Design review of a minibinder against a Mucilaginibacter DUF4142 domain

The target is a DUF4142 domain-containing protein from Mucilaginibacter.

Target sequence: MKIVCKITFVMLFLLTVSSSYQRALAQKLDKNTFYAVMTSGKPEDIEKELSILTEEQQAYAGALLIRKAGLPKVKERLKLFKAGKAKLETALAAEPDNTEYHFLRLTIQEHSPKIVKYKADIPADKAFVIKHFDKLSPVVQHAVKEYAKESKVIKPEEL

Starting binder sequence: MTAAEMRAERRRILYETYREQSADLTPRERRLAKQAMEDFIEGSERKEDEGRPPTDEEQTQIIVNFHQELLHFIEWLKRQR

Here is the predicted structure of the unmutated complex.
Amino acid sequence: MKIVCKITFVMLFLLTVSSSYQRALAQKLDKNTFYAVMTSGKPEDIEKELSILTEEQQAYAGALLIRKAGLPKVKERLKLFKAGKAKLETALAAEPDNTEYHFLRLTIQEHSPKIVKYKADIPADKAFVIKHFDKLSPVVQHAVKEYAKESKVIKPEEL
Amino acid sequence: MTAAEMRAERRRILYETYREQSADLTPRERRLAKQAMEDFIEGSERKEDEGRPPTDEEQTQIIVNFHQELLHFIEWLKRQR
Repeated sequence: MKIVCKITFVMLFLLTVSSSYQRALAQKLDKNTFYAVMTSGKPEDIEKELSILTEEQQAYAGALLIRKAGLPKVKERLKLFKAGKAKLETALAAEPDNTEYHFLRLTIQEHSPKIVKYKADIPADKAFVIKHFDKLSPVVQHAVKEYAKESKVIKPEEL
Repeated sequence: MTAAEMRAERRRILYETYREQSADLTPRERRLAKQAMEDFIEGSERKEDEGRPPTDEEQTQIIVNFHQELLHFIEWLKRQR
């Protein structure tokens, strides 16, 4: 009994530490690929990108779920939208100063149908992105500039 | 809200969505998009008549589905130019 309990406890502890170690070794998100997938919207690419995201990357998972909700002939659009919104809003609540997350919400709210009532943050997110644009990485700055070329809510000359 | 009132509200929202999303279409393309909206409305209302009125959540789902399918149809029309 005591030997079996010690072995079981050690195995549970090793599994817990192993998971933390694996998360620490996880690759950084390739932002070029992420934004390419958001633009193209190919279903297989969305699923692949979703499969590689970590617990710490749930804002990006939220954005991909909402992109998936916009694909043709999706059966559970509202469910996917609500799940993606929840992940994005949770990530923003945890990191309220993350300029990229404000940009993600801006893009999602601009393209959300009015009936889902998810447009209220557009003015604040726009202002935050403009104010902090220079602090974004070059990859994210490029994504913001490319988005602004076609956006009705944020223009390249404002950046 | 009665079933009839919900149906009328759904029609109004679908027409508003069509009007907003079709503003930059040619007259021929706009006519095709309007026919697609009318076909969607007819099919949705037939399904309602054969079953029960939608719940509020189901109504939202119908409206969101129309919006996204209309955008895909409009993108397709623009690629045929």

Every structure and outcome described here is a model prediction, and none is an experimental result.

If V64I is applied to the binder, binding is predicted to go down. Val64, on the binder's third helix, rests against the target's Arg77. Isoleucine adds a carbon while keeping the branch next to the backbone, and the mutant cannot be placed on the target with confidence, so there are no new contacts to explain the drop. The starting design remains the current lead.

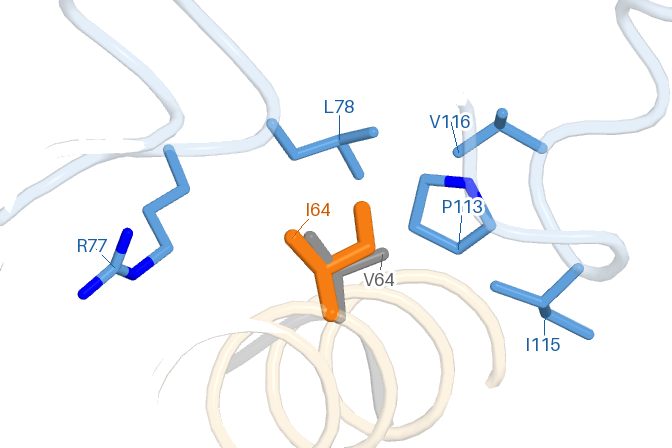
V64I beside the target's Arg77, Leu78, Pro113, Ile115 and Val116, with the old side chain in gray, the new one in orange and target residues in blue. Each close-up shows one of several predicted models, with close polar atoms joined by dashes; a bond that most other predictions lack is treated as absent in the text.

The E57W mutant is flagged as probably looser than the current lead in the prediction. Glu57, early in the same helix, lies against the target's Leu78 and forms a salt bridge with its Lys82. Tryptophan is bulky and uncharged, so it cannot keep that bridge. No reliable bound structure emerges, and the swap is dropped.

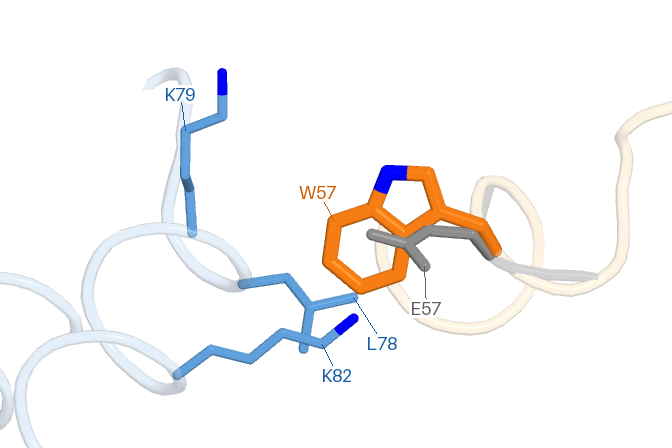
E57W, laid onto the earlier design's pose, with the target's Leu78, Lys79 and Lys82.

With E57V in place, the binder is predicted to underperform the current lead. Valine could in principle suit the target's Leu78, but it offers Lys82 no charge, and the binding mode is again uncertain. Since a large and a small hydrophobic residue both lose here, the missing carboxylate is the likeliest common cause. Glu57 stays.

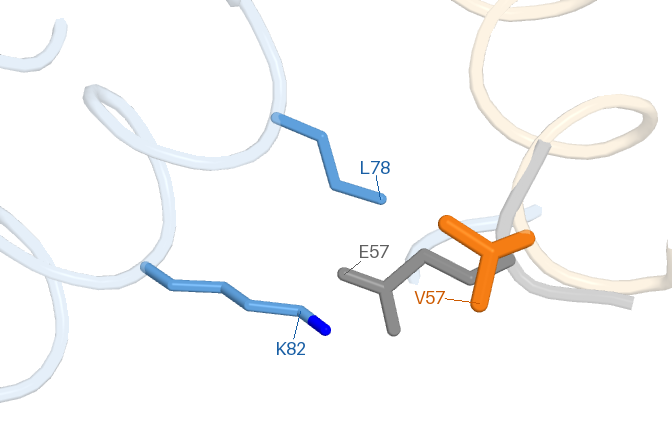
E57V with the target's Leu78 and Lys82.

If N65Y is applied, the expected binding goes down. Asn65, in the binder's third helix, hydrogen-bonds to the target's Arg77. Tyrosine also has a polar group, but carries it at the far end of a rigid ring, probably too far out to make the same bond. The mutant has no dependable pose and is set aside.

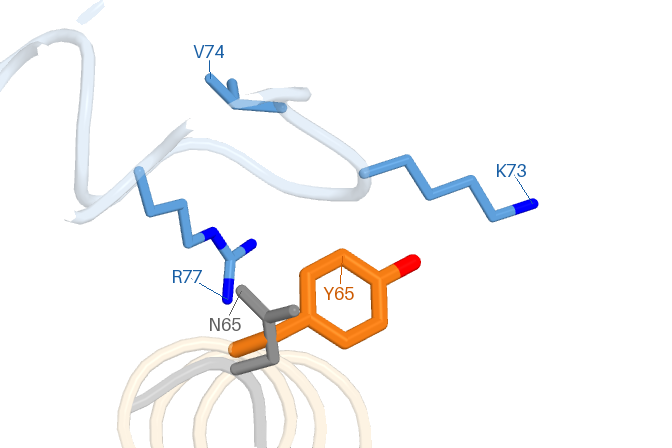
N65Y with the target's Lys73, Val74 and Arg77.

The I63L swap comes out as probably indistinguishable from the current lead in predicted binding. The binder's Ile63 sits against the target's Ile115, whereas leucine only grazes it. Loosening this hydrophobic contact has no clear cost, which suggests that its exact fit matters little. With nothing gained, Ile63 is kept.

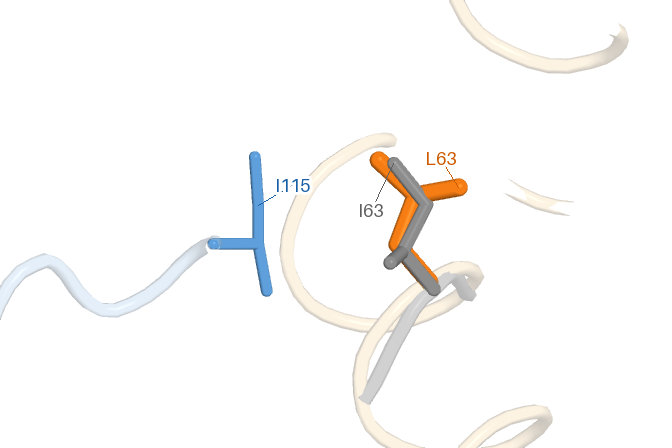
I63L with the target's Ile115.

With H72R in place, the modelled binder appears to fall short of the current lead. His72, further along the third helix, hydrogen-bonds to the backbone of the target's Gly70 and lies against Leu71 and Pro72. Arginine replaces that compact ring with a long, positive side chain, which may be unwelcome beside a lysine-rich target loop. The mutant's position on the target is unresolved, and His72 stays.

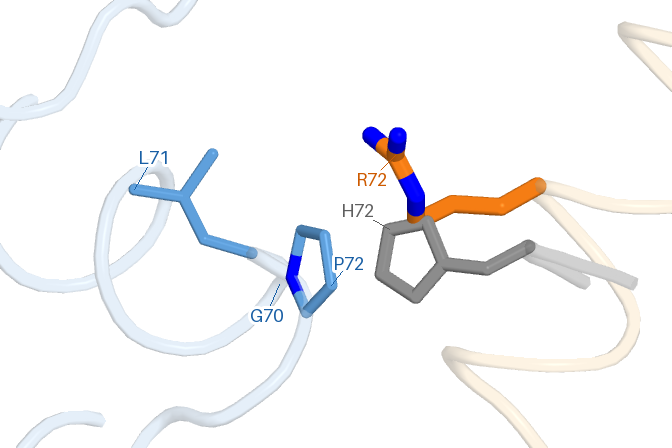
H72R with the target's Gly70, Leu71 and Pro72.

If the binder takes N65H, predicted binding falls. Histidine is closer in size to asparagine than tyrosine is and can accept a hydrogen bond, yet it gives no trustworthy complex either. The bond from the binder's Asn65 to the target's Arg77 may depend on the particular reach and geometry of a small amide. The swap is not kept.

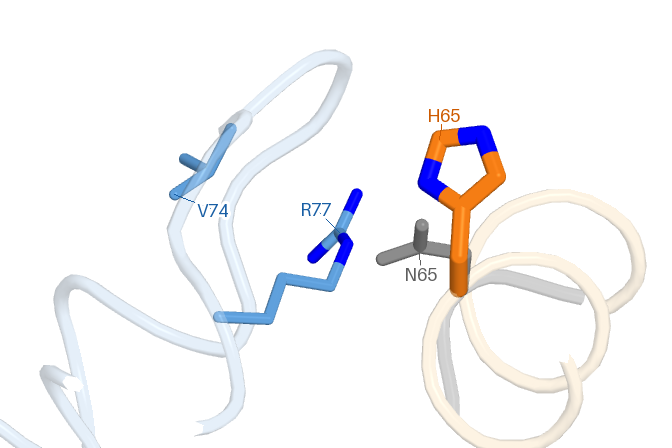
N65H with the target's Val74 and Arg77.

The V64L mutant is flagged as probably tighter than the current lead in the prediction. Where the binder's valine meets only the target's Arg77, leucine also reaches Leu78, Pro113 and Val116, bridging two stretches that lie far apart in the target's sequence. Leucine branches one carbon further out than valine or isoleucine, which plausibly puts its bulk into this hydrophobic patch, and it is also more at home in a helix. This mutant becomes the current lead.

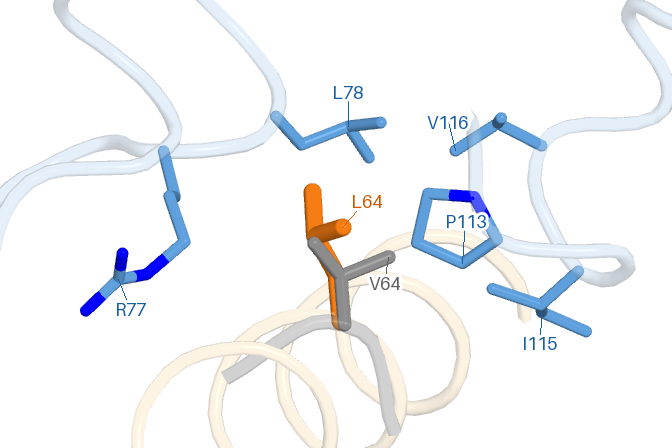
V64L with the target's Arg77, Leu78, Pro113, Ile115 and Val116.

With H67V added, the binder is expected to underperform the current lead. His67, about a turn beyond the binder's Leu64, rests on the target's Pro113. A flat ring often pairs well with proline, and valine may be too short to cover it. That remains an inference, because the mutant does not settle into a credible pose. His67 is retained.

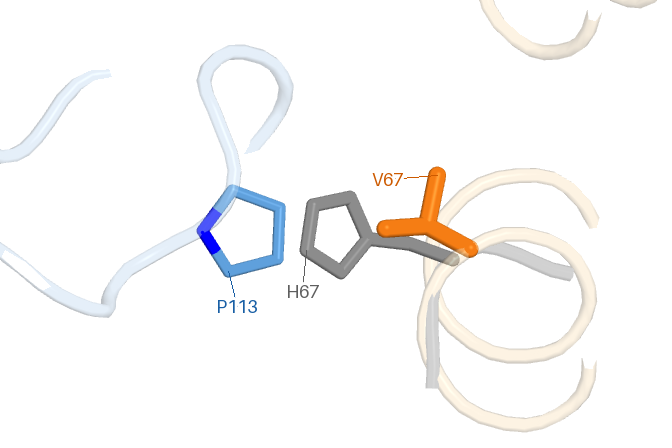
H67V with the target's Pro113.

If Q61E is applied, binding is predicted to go up. Gln61, on the binder's third helix, has a hydrogen bond to the backbone of the target's Leu78 in the starting design, but only leans on that residue in the current lead. Glutamate lies against the target's Glu76 and Leu78 and hydrogen-bonds to the backbone of Arg77 and Leu78.

The two side chains are almost the same size, so the gain probably comes from the carboxylate. It is a strong acceptor for backbone NH groups, which are typically exposed where a helix begins, as the target's does here. The current lead now carries Glu61 and Leu64.

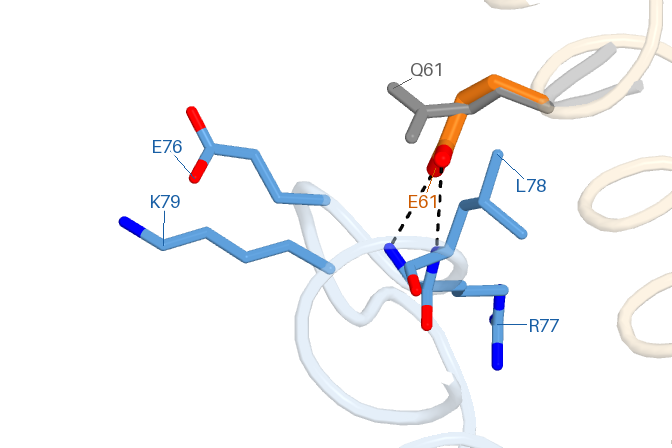
Q61E with the target's Glu76, Arg77, Leu78 and Lys79.

The N65L swap registers as probably far looser than the current lead in computed binding. Leucine resembles the binder's asparagine in shape but cannot hydrogen-bond to the target's Arg77, and no convincing bound arrangement is found. Taken with the tyrosine and histidine mutants, this suggests that the position needs both small size and polarity. Asn65 stays.

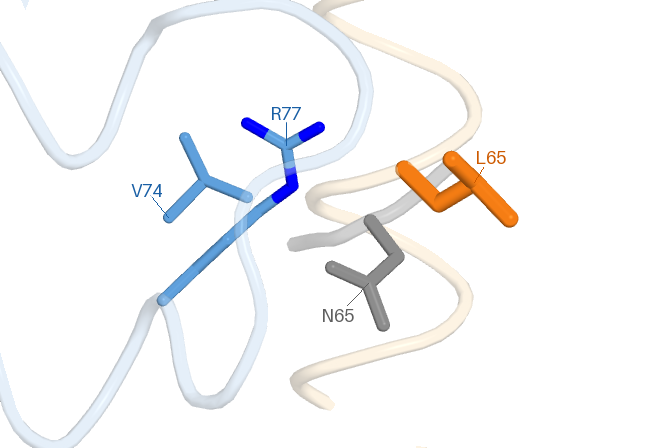
N65L with the target's Val74 and Arg77.

With L64I in place, the binder appears in the prediction to underperform the current lead. This time isoleucine does yield a bound structure, in which it keeps the target's Arg77, Leu78 and Val116 but no longer touches Pro113. Leucine and isoleucine have the same atoms, so shape is the probable cause, with branching next to the backbone again looking unfavorable. Leu64 is kept.

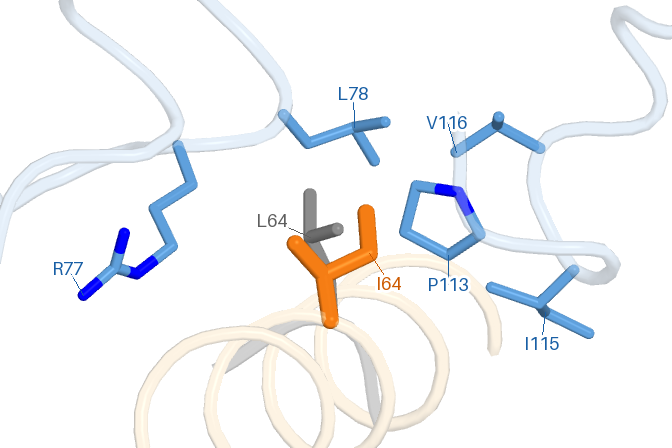
L64I with the target's Arg77, Leu78, Pro113, Ile115 and Val116.

If E69V is applied, predicted binding drops sharply. Glu69, on the binder's third helix, forms a salt bridge with the target's Arg77 and a hydrogen bond to the backbone of Lys73. Valine makes no lasting contact with the target, and the binder's His72 also loses touch with the target's Leu71.

Elsewhere, the binder's Glu61 gains a bond to the backbone of the target's Glu76, and Leu64 reaches the target's Ile115, but these do not compensate. Glu69 seems to anchor this end of the helix to the target's loop, and it stays.

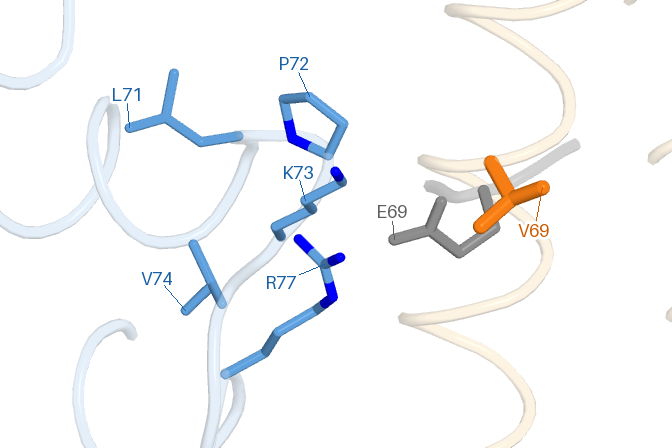
E69V with the target's Leu71, Pro72, Lys73, Val74 and Arg77.

The L64M mutant is flagged as probably level with the current lead in predicted binding. Methionine keeps the target's Arg77, Leu78 and Val116 and trades Pro113 for Phe81. Losing Pro113 is therefore not always costly at this binder position. What leucine and methionine share, and valine and isoleucine lack, is longer reach without a branch next to the backbone. The tie leaves Leu64 in place.

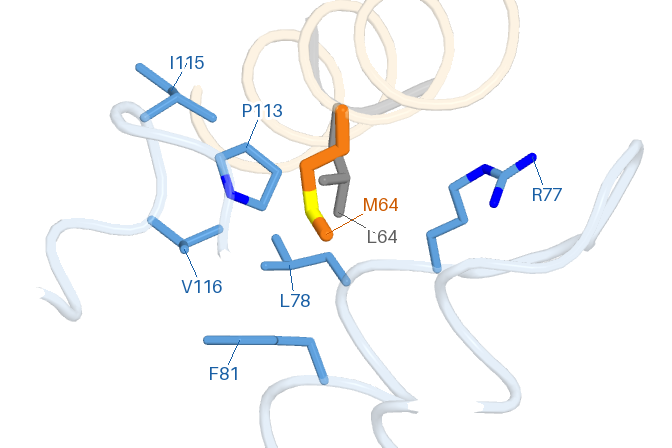
L64M with the target's Arg77, Leu78, Phe81, Pro113, Ile115 and Val116.

With Q68L in place, the binder is predicted to outbind the current lead. Gln68, one turn along from the binder's Leu64, lies against the target's Gly70 and Arg77 without forming a hydrogen bond. Leucine keeps both contacts and adds Pro113, while Leu64 now reaches the target's Ile115. Replacing an amide that has no bonding partner on the target probably extends the hydrophobic center of the interface. Leu68 joins the current lead.

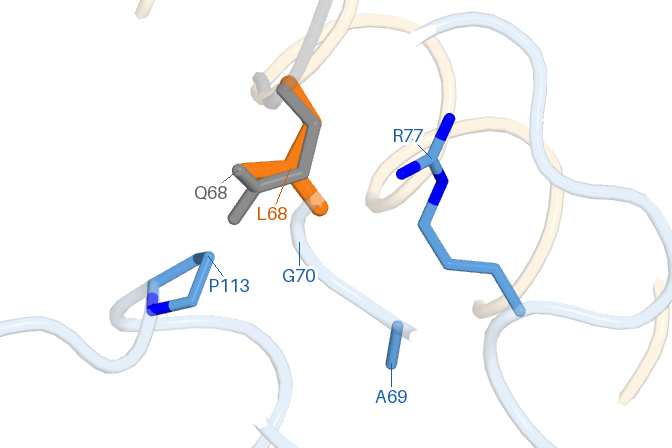
Q68L with the target's Ala69, Gly70, Arg77 and Pro113.

If E16D is applied, binding is expected to stay flat. Glu16, on the binder's first helix, only brushes the target's Lys114, and the shorter aspartate makes no consistent contact. There is little to lose, and the binder's Glu20 already supplies a salt bridge to that lysine in the starting design. Glu16 remains.

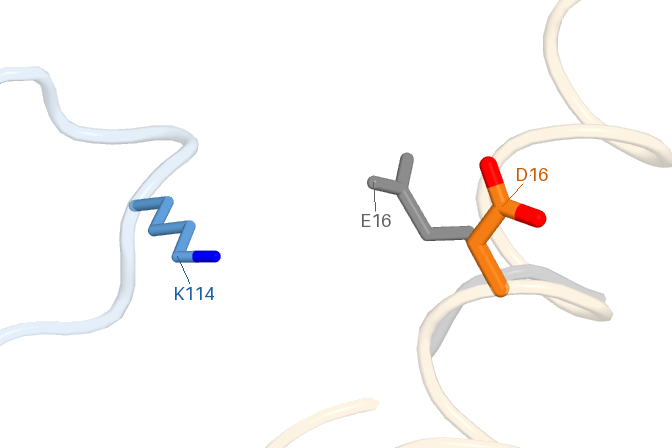
E16D with the target's Lys114.

The L68F mutant is flagged as probably tighter than the current lead in the prediction. Phenylalanine touches the same target residues as leucine, namely Gly70, Arg77 and Pro113, so its partners alone do not explain the gain. A broad ring may simply cover glycine, proline and the arginine side chain more fully.

The binder also seems to seat more closely elsewhere. Its Glu16 forms a salt bridge with the target's Lys114, its Thr60 regains a contact with Ile115, and its Glu61 bonds to the backbone of Glu76. Phe68 is carried forward.

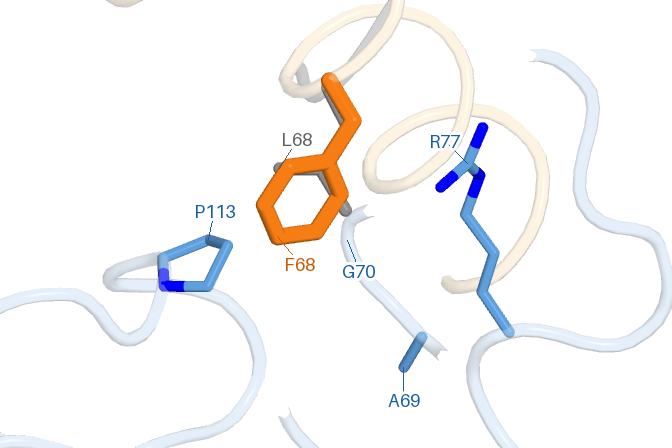
L68F with the target's Ala69, Gly70, Arg77 and Pro113.

The best design overall carries Q61E, V64L and Q68F, the last reached by way of leucine. It is predicted to bind far better than the starting design, and its interface is modelled with confidence.

Final binder sequence: MTAAEMRAERRRILYETYREQSADLTPRERRLAKQAMEDFIEGSERKEDEGRPPTDEEQTEIILNFHFELLHFIEWLKRQR

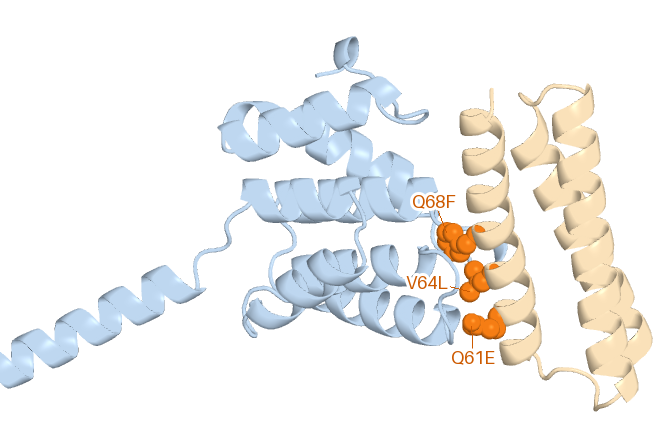
The whole final complex, with the target in pale blue, the binder in pale orange and the side chains that differ from the start as orange spheres.

The predictions favor a binder that lays one helix across the target's Arg77 and the neighboring hydrophobic surface of Leu78, Pro113, Ile115 and Val116. Binder positions 64 and 68 fill the center. Position 64 does best with leucine or methionine, and position 68 prefers phenylalanine to leucine and leucine to glutamine.

Around that center, the predictions favor specific polar side chains on the binder. Glu61 bonds to the target's backbone from Glu76 to Leu78, Asn65 and Glu69 hold Arg77, and Glu57 pairs with Lys82. His67 covers the target's Pro113 and His72 meets Gly70 through Pro72, though each is tested against only one alternative. Binder positions 63 and 16 tolerate a conservative swap, while Glu20 and Thr60 make contacts whose value is untested.

The predictions argue against valine or isoleucine at binder position 64, hydrophobic residues at 57, rings at 65, valine at 67 and arginine at 72. The largest predicted losses come from replacing Asn65 or Glu69 with a hydrophobic residue, so added hydrophobic bulk is favored only where it leaves the polar bonds to the target's Arg77 intact.